# Mutating a helical minibinder against a DUF6011 domain

The starting design was a 73-residue minibinder that laid two helices against a largely helical surface of a DUF6011 domain-containing protein from Frankia sp. Cj3. All structures and outcomes described here came from computation, not from experiment.

Target sequence: MTESRYFAVPDLLDPAQMSYWYRPTSGRNAGQLAPWPPRRSRWGQLLTKDIPFDPVLDPKRYRHFVCGQVAAINIAKGQVDVIVGRDPDTAAARFAALTIRCCRCGKQLSDARSKIHGVGPECRSGMSADLLGLLADAVRAAHGEYARTQEGHHA

Starting binder: MEEKLEELDRFFEEVKKIFKKLFKRQFELLDEYGNDENDRELLKKQMRDMKEGFRNFLEGERDNRRERRRFRR

The predicted pose of the binder on its target:
């Protein structure tokens, strides 16, 4: 079982696009899936969208809006949990291949060995060679799939 | 004032679209992942939570429409 914390899955609202998710290690929601990036992603923006009601002047309507936003994102988190849970290594490899970031810590990858494995040097030190090999295979597969799509060529 | 009413309308429509698409997605996930007992039970629980969340959202939309009518007077 991988300990990856960063994942890519087809977007729930538009499967032709990719959405990114991660499990924070600290804070109120530690261990729960959250949108990545937290503020700039489509799902992250849903959480931070300005509510058109003053919580002091109209607390009832403010609460209804917040409840709607929270319910929608909680549903999305639950759906992504099912998708990731069935094959977490594929989702993590997809994240690394598409973002060029470590699927364990989210840091940008700069060296060839890290890009091959989808995991940075600090995170690799805690992983078995077998797991690194599986991740490298999954990253290579993810690159091949999206490279063919981007070029528009057919065999 | 009119800008706020338009902003509220756009907000409700946006969220309503998201709920409708997530309901569709939930049925697709049940079809694809429902062969596993644990996944099936989780997806059914999520369906109940989704229905309650949507109901609460629609109550907020109705309250907003009532306030707009009162405000226009």
């Amino acid at each position: 079982m991988t300990e990856s914390r960063y994942f890519a899955v087809p977007d729930l609202l538009d499967p032709a696009q990719m959405s990114y998710w991660y499990r924070p290690t600290s804070g109120r929601n530690a261990g729960q899936l959250a949108p990545w990036p937290p503020r700039r992603s489509r799902w992250g923006q849903l959480l931070t969208k300005d509510i058109p009601f003053d919580p002091v002047l109209d607390p009832k309507r403010y609460r209804h809006f917040v409840c709607g936003q929270v319910a929608a994102i909680n549903i999305a988190k639950g759906q992504v949990d099912v998708i990731v849970g069935r094959d977490p290594d594929t989702a993590a490899a997809r994240f690394a291949a598409l973002t060029i970031r470590c699927c364990r810590c989210g840091k940008q990858l700069s060296d060839a060995r890290s890009k091959i494995h989808g995991v940075g040097p600090e995170c690799r030190s805690g992983m078995s060679a077998d797991l690194l090999g599986l991740l490298a295979d999954a990253v290579r597969a993810a690159h091949g799939e999206y490279a063919r799509t981007q070029e528009g060529h057919h065999a | 004032m009119e800008e706020k009413l338009e902003e509220l309308d756009r907000f409700f429509e946006e969220v309503k679209k998201i709920f409708k698409k997530l309901f569709k997605r939930q049925f697709e996930l049940l079809d694809e992942y429902g062969n596993d007992e644990n996944d099936r039970e989780l997806l059914k629980k999520q369906m109940r939570d989704m229905k309650e969340g949507f109901r609460n959202f629609l109550e907020g939309e109705r309250d907003n429409r009532r306030e707009r009518r009162r405000f226009r007077r």

Binder helix 1 supplied most of the nonpolar contact. Its Leu8 and Phe11 lay against target Phe65, while Ile18, Phe19 and Leu22 covered a patch that included target Leu13, Trp43 and Ile75. Farther along, Leu29 and Tyr33 reached target Ile83. Helix 2 ran alongside, its Asp39 and Asp63 forming salt bridges with target Arg86 and Lys60, respectively. Each candidate was made by mutating the working design, the best binder up to that point, and was compared with it.

## 1. Glu14Arg and Leu22Ile

With Glu14Arg and Leu22Ile, binding to the target was likely to be far poorer. The candidate could not be placed reliably and was discarded. Glu14 had paired with target Lys49, which arginine would tend to repel. Leu22 had nestled among target Leu12, Trp43, Ala72 and Ile75, where isoleucine, branching closer to the backbone, might fit less well. Either mutation could have been responsible.

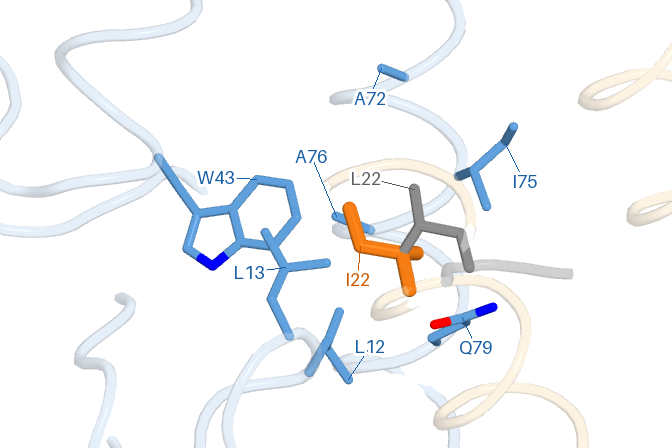
Leu22Ile is overlaid on the earlier design's pose near target Leu12, Trp43, Ala72 and Ile75, with the old side chain gray, the new one orange and target residues blue. Each close-up shows one of several predicted models, with close polar atoms joined by dashes; the text follows the consensus of the predictions, so the two can differ.

## 2. Asp39Thr and Gln46Asn

Asp39Thr and Gln46Asn presumably left the binder on par with the working design, which was retained. Thr39 gave up the salt bridge to target Arg86 and rested against target Val82. The shorter Asn46 lost the hydrogen bond to the backbone of target Gly78 and only grazed the surface. Neither polar link appeared essential.

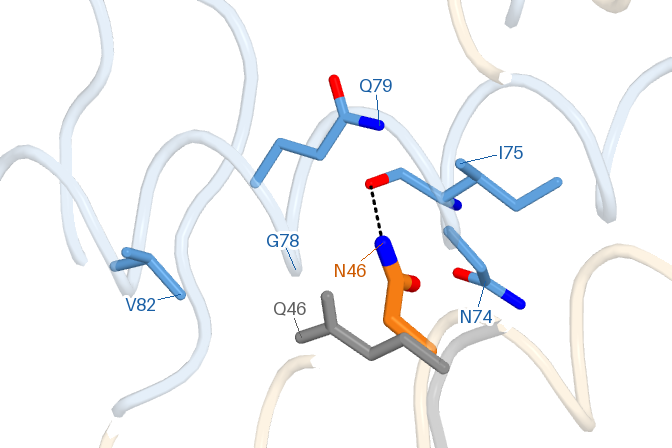
Gln46Asn is shown beside target Asn74, Ile75, Gly78 and Gln79.

## 3. Leu29Asn and Asn64Val

According to the prediction, Leu29Asn and Asn64Val made the binder much worse at holding the target. No dependable pose emerged, and the pair was dropped. Leu29 had lain against target Gln79 and Ile83, whereas Asn64 had only brushed target Arg61. Replacing a nonpolar contact with a small amide was a plausible cause, although valine, a poor helix former, may have contributed.

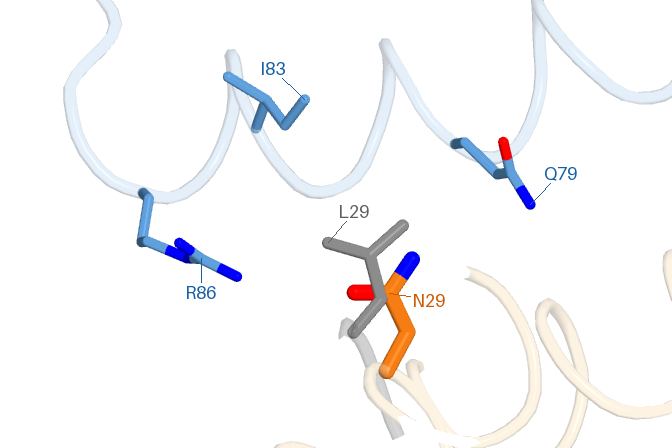
Leu29Asn is shown with target Gln79, Ile83 and Arg86.

## 4. Leu22Asn and Gln46Glu

Carrying Leu22Asn and Gln46Glu, the binder was predicted to be severely impaired in binding. Its position was uncertain, and it was set aside. Asparagine would put a polar group into the hydrophobic site that Leu22 had filled, and glutamate could not donate a hydrogen bond to the backbone of target Gly78. Since candidate 2 had tolerated losing that bond, suspicion fell on position 22, though the new charge could also have mattered.

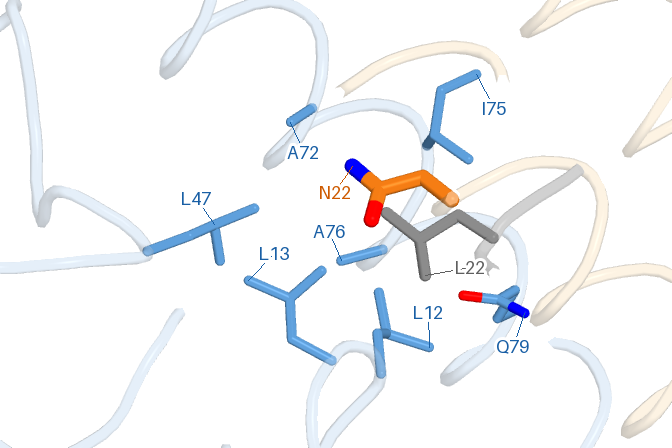
Leu22Asn is shown among target Leu12, Leu13, Ala72, Ile75 and Ala76.

## 5. Glu7Lys and Lys20Glu

For modelled binding, Glu7Lys and Lys20Glu were inconsequential, and neither was kept. Glu7 had touched target Pro52, while Lys7 made no lasting contact. Position 20 did not engage the target with either side chain. Both charge reversals were probably tolerated because they lay outside the core of the interface.

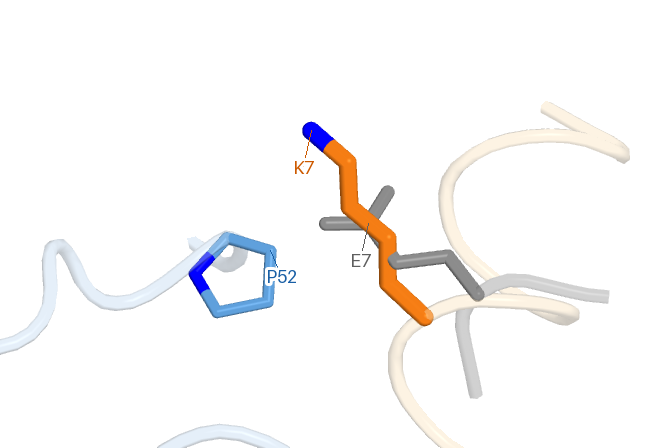
Glu7Lys is shown near target Pro52.

## 6. Leu8Ile and Tyr33Leu

For the Leu8Ile and Tyr33Leu variant, predicted affinity fell. It lacked a trustworthy pose and was not adopted. The mutations altered opposite ends of helix 1: Leu8 had contacted target Phe53 and Phe65, and Tyr33 had covered target Val82, Ile83 and Arg86. A changed shape at the first site or a lost ring at the second might have loosened the fit.

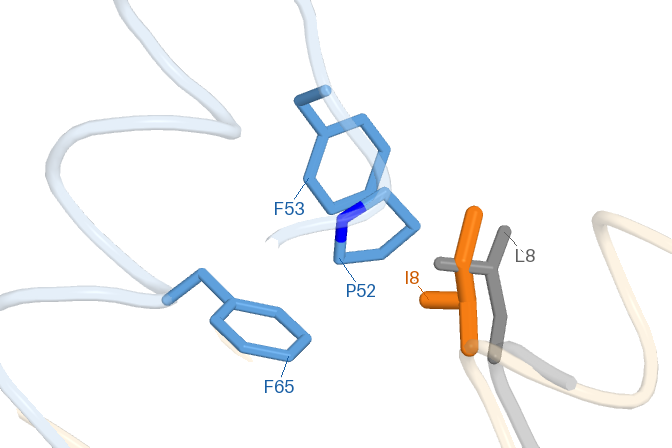
Leu8Ile is shown against target Pro52, Phe53 and Phe65.

## 7. Val15Met

With Val15Met, binding was likely to be better, and this candidate became the working design. Valine had scarcely reached target Gly68, but methionine extended to target Leu46. The long, flexible, nonpolar side chain apparently filled space that valine had left empty. Binder Tyr33 lost contact with target Ile83, yet the net gain could be assigned to this single mutation.

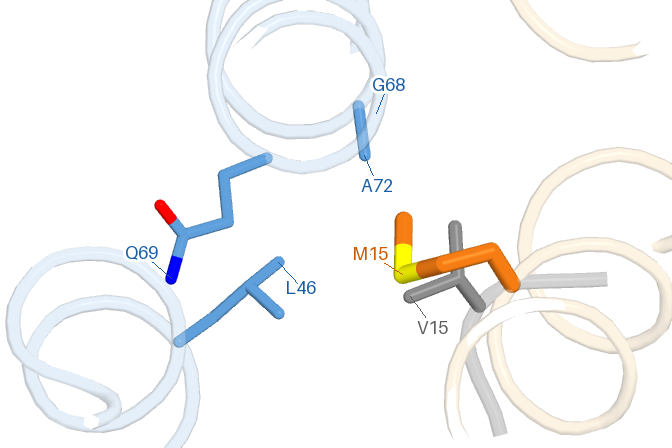
Val15Met is shown with target Leu46, Gly68, Gln69 and Ala72.

## 8. Phe11Glu and Asn56Phe

Phe11Glu and Asn56Phe presumably made the binder superior to the working design, and both were carried forward. Phe11 had leaned on target Lys49, Phe65 and Gln69. Glu11 instead formed a salt bridge with Lys49 while touching target Pro52 and Phe65. On helix 2, Asn56 had only skimmed target Cys67, whereas Phe56 lay against Cys67 and target His64, with a backbone hydrogen bond to the latter.

Binder Phe12 and Met15 also moved onto target Phe65 as Leu8 left it. Charge pairing, new aromatic packing and this rearrangement could all have helped.

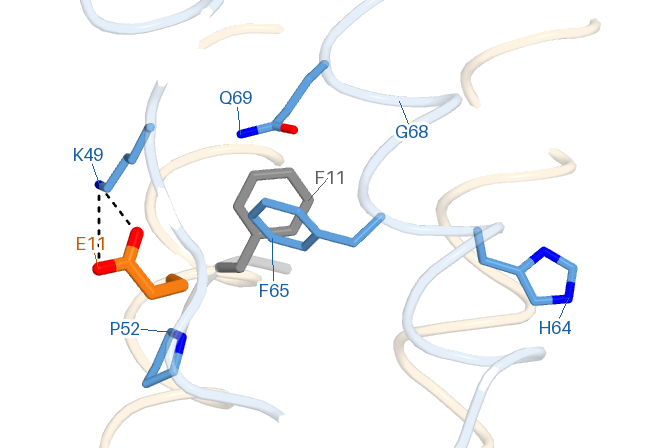
Phe11Glu is shown with target Lys49, Pro52, Phe65 and Gln69.

## 9. Glu11Gln and Asn64Phe

According to the prediction, Glu11Gln and Asn64Phe made the binder worse at holding the target, so the working design stood. Gln11 still touched target Pro52 and Phe65 but, being neutral, lost the salt bridge to target Lys49. Phe64 reached target Phe53 at the expense of the hydrogen bond that Asn64 had by then made to target Arg61. The result was consistent with a useful charge at position 11, without isolating it.

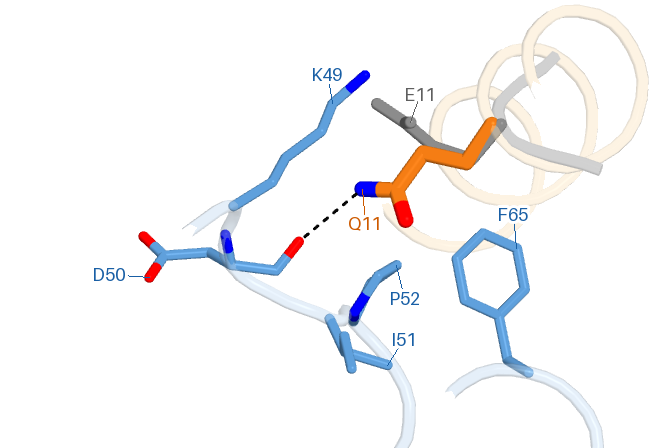
Glu11Gln is shown near target Lys49, Pro52 and Phe65.

## 10. Leu43Glu and Asn64Gln

Carrying Leu43Glu and Asn64Gln, the binder was expected to be greatly impaired in binding. It found no well-defined placement and was discarded. Leu43 had rested on target Val82, a nonpolar partner that could not compensate a carboxylate. Gln64 kept the amide that had bonded to target Arg61 but lengthened its reach. Leu43Glu was the more drastic chemical change, though it was not tested alone.

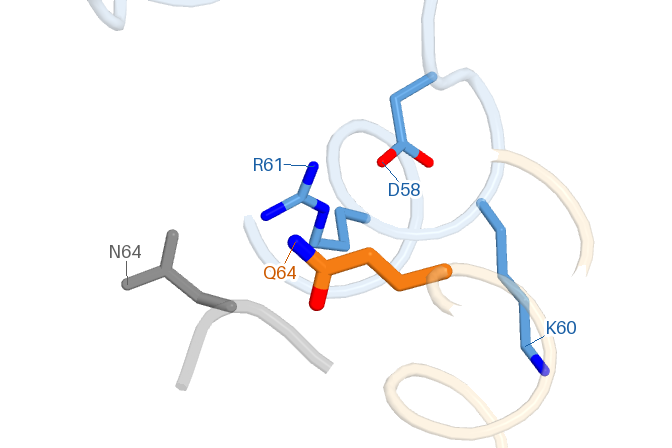
Asn64Gln is overlaid on the earlier design's pose near target Asp58, Lys60 and Arg61.

## 11. Leu8Phe and Lys21Tyr

For predicted binding, Leu8Phe and Lys21Tyr were harmful, and they were not retained. The larger rings met the same target partners as before: Pro52 and Phe53 at position 8, and Leu13 at position 21. Elsewhere, binder Leu22 gained target Ala76, while binder Arg25 and Tyr33 slipped off target Gln79 and Ile83. The added bulk may have shifted helix 1, but the contacts gave no clear explanation.

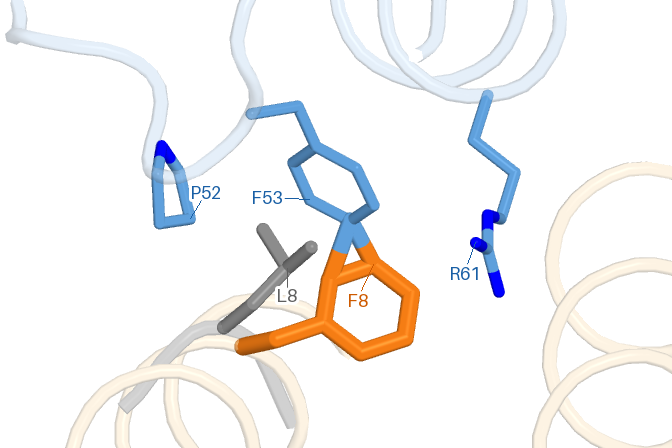
Leu8Phe is shown beside target Pro52, Phe53 and Arg61.

## 12. Arg25Val and Met50Leu

For the Arg25Val and Met50Leu variant, computed affinity rose, and it became the working design. Val25 kept arginine's contacts with target Leu12 and Gln79, and Leu50 kept methionine's contact with target Ile75. Less flexible nonpolar side chains may have served these sites at a lower entropic cost.

The surroundings changed too. Binder Lys21 hydrogen-bonded to the backbone of target Leu13, Leu22 reached target Ala76, and Asp36 paired with target Arg86, while Phe19 left target Ala71 and Ile75. Neither mutation could be credited separately.

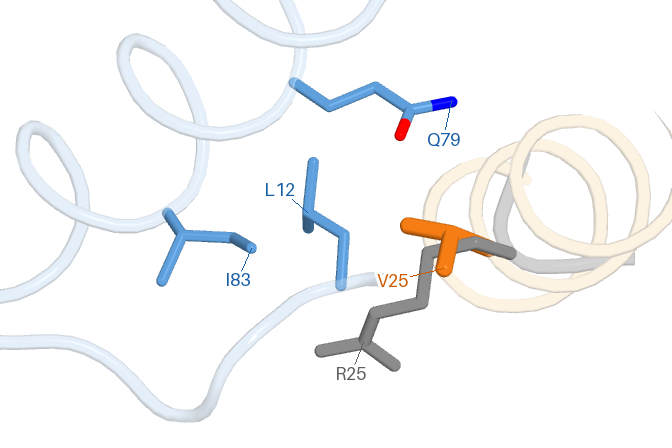
Arg25Val is shown with target Leu12, Gln79 and Ile83.

## 13. Phe12Tyr

With Phe12Tyr, binding was likely to be comparable, and phenylalanine stayed. Tyrosine preserved the contact with target Phe65 and added target Phe53, but its hydroxyl found no hydrogen-bond partner on the target. A salt bridge from binder Glu14 to target Lys49 appeared as the one from Asp36 to target Arg86 disappeared. Either ring seemed adequate.

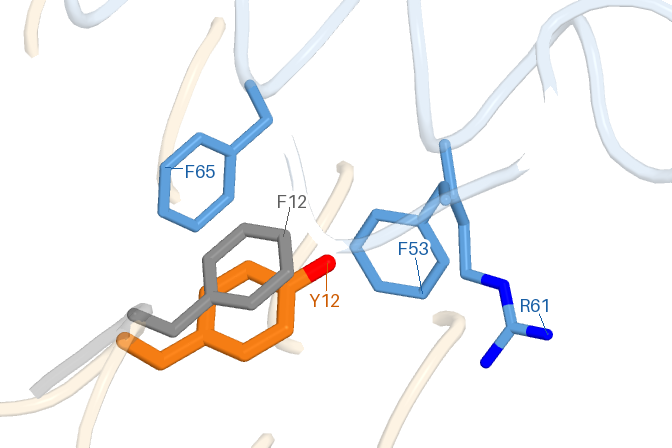
Phe12Tyr is shown with target Phe53, Arg61 and Phe65.

## 14. Leu8Gln and Asn64Leu

Leu8Gln and Asn64Leu presumably made the binder superior to the working design, and both were adopted. Leu8 had touched target Phe53; Gln8 kept that contact, added target Pro52 and hydrogen-bonded to its backbone. Leu64 surrendered asparagine's hydrogen bonds to target Arg61 but settled against both Arg61 and Phe53. Binder Glu67 formed a salt bridge with that arginine, while Asp36 lost its link to target Arg86.

Glutamine offered a hydrogen-bond donor that isoleucine and phenylalanine had lacked at position 8, and leucine may have fitted position 64 better than the earlier replacements. All had been tried in pairs, so both explanations remained inferences.

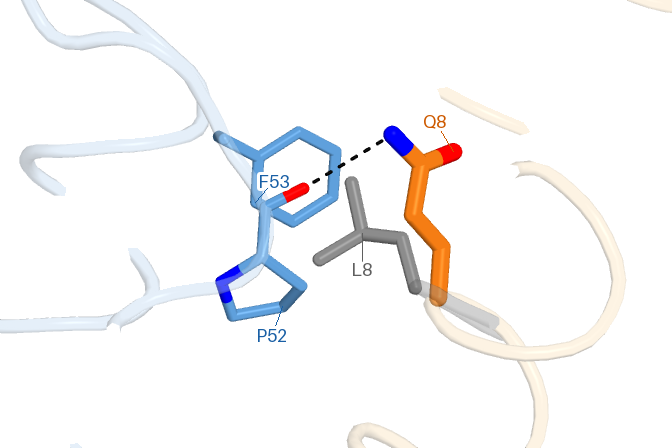
Leu8Gln is shown beside target Pro52 and Phe53.

## 15. Glu67Asp

According to the prediction, Glu67Asp made the binder no better or worse at holding the target, and it was not kept. The shorter aspartate maintained the salt bridge to target Arg61. The flexible arginine could apparently accommodate either acid.

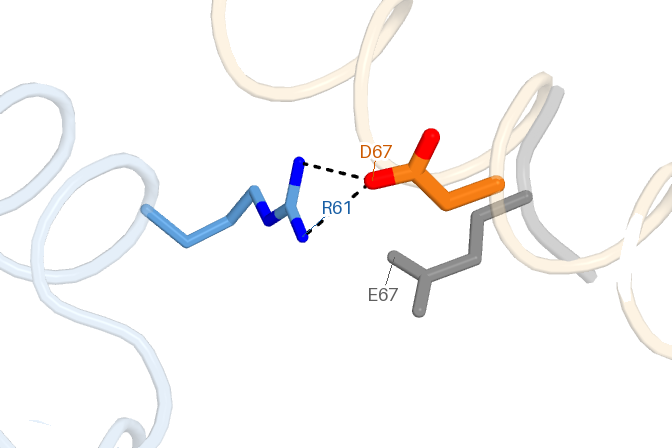
Glu67Asp is shown with target Arg61.

## 16. Gln26Asn and Leu42Arg

Carrying Gln26Asn and Leu42Arg, the binder was essentially unchanged in predicted binding, and the working design remained. Asn26 preserved the hydrogen bond to target Gln79. Leu42 had made only glancing contact with target Val82, whereas Arg42 formed a salt bridge with target Asp81. Meanwhile, binder Gln46 traded its bond to the backbone of target Gly78 for packing. The new ion pair brought no net benefit, perhaps because water competed for it.

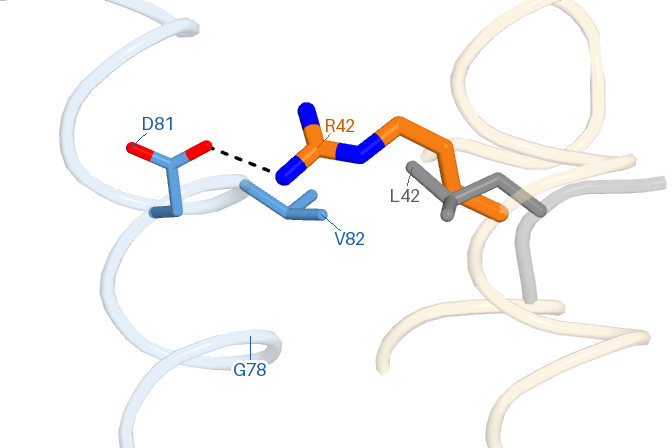
Leu42Arg is shown near target Gly78, Asp81 and Val82.

## What the target favored

Candidate 14 was the best design overall, with a confidently modelled interface and far better predicted binding than the start. It carried Leu8Gln, Phe11Glu, Val15Met, Arg25Val, Met50Leu, Asn56Phe and Asn64Leu.

Final binder: MEEKLEEQDREFEEMKKIFKKLFKVQFELLDEYGNDENDRELLKKQMRDLKEGFRFFLEGERDLRRERRRFRR

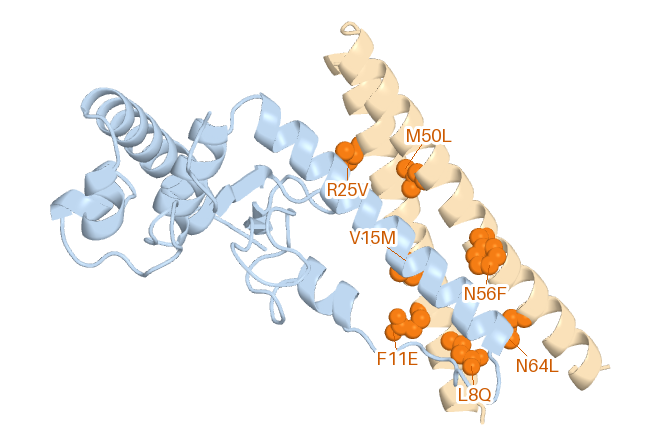
The final complex shows the target in pale blue and the binder in pale orange, with side chains that differ from the start as orange spheres.

The predictions favored a nonpolar core along binder helix 1: an aromatic ring at 12 and methionine at 15 against target Phe65, and leucine at 22 among target Leu12, Ala72, Ile75 and Ala76. Ile18, Phe19, Val25, Leu29 and Tyr33 extended this strip. On helix 2, they favored leucines at 43, 50 and 64 against target Val82, Ile75 and Phe53, respectively, and phenylalanine at 56 against target His64 and Cys67.

The favored polar residues had specific partners: glutamine at 8 for the backbone of target Pro52, glutamate at 11 for target Lys49, an amide at 26 for target Gln79, and acids at 63 and 67 for target Lys60 and Arg61. Binder positions 7, 20, 39 and 42 appeared permissive.

On the evidence of paired mutations, the predictions argued against replacing Leu22, putting polar side chains at 29 or 43, reversing the charge at 14 or removing it at 11, and adding rings at 8 and 21 together.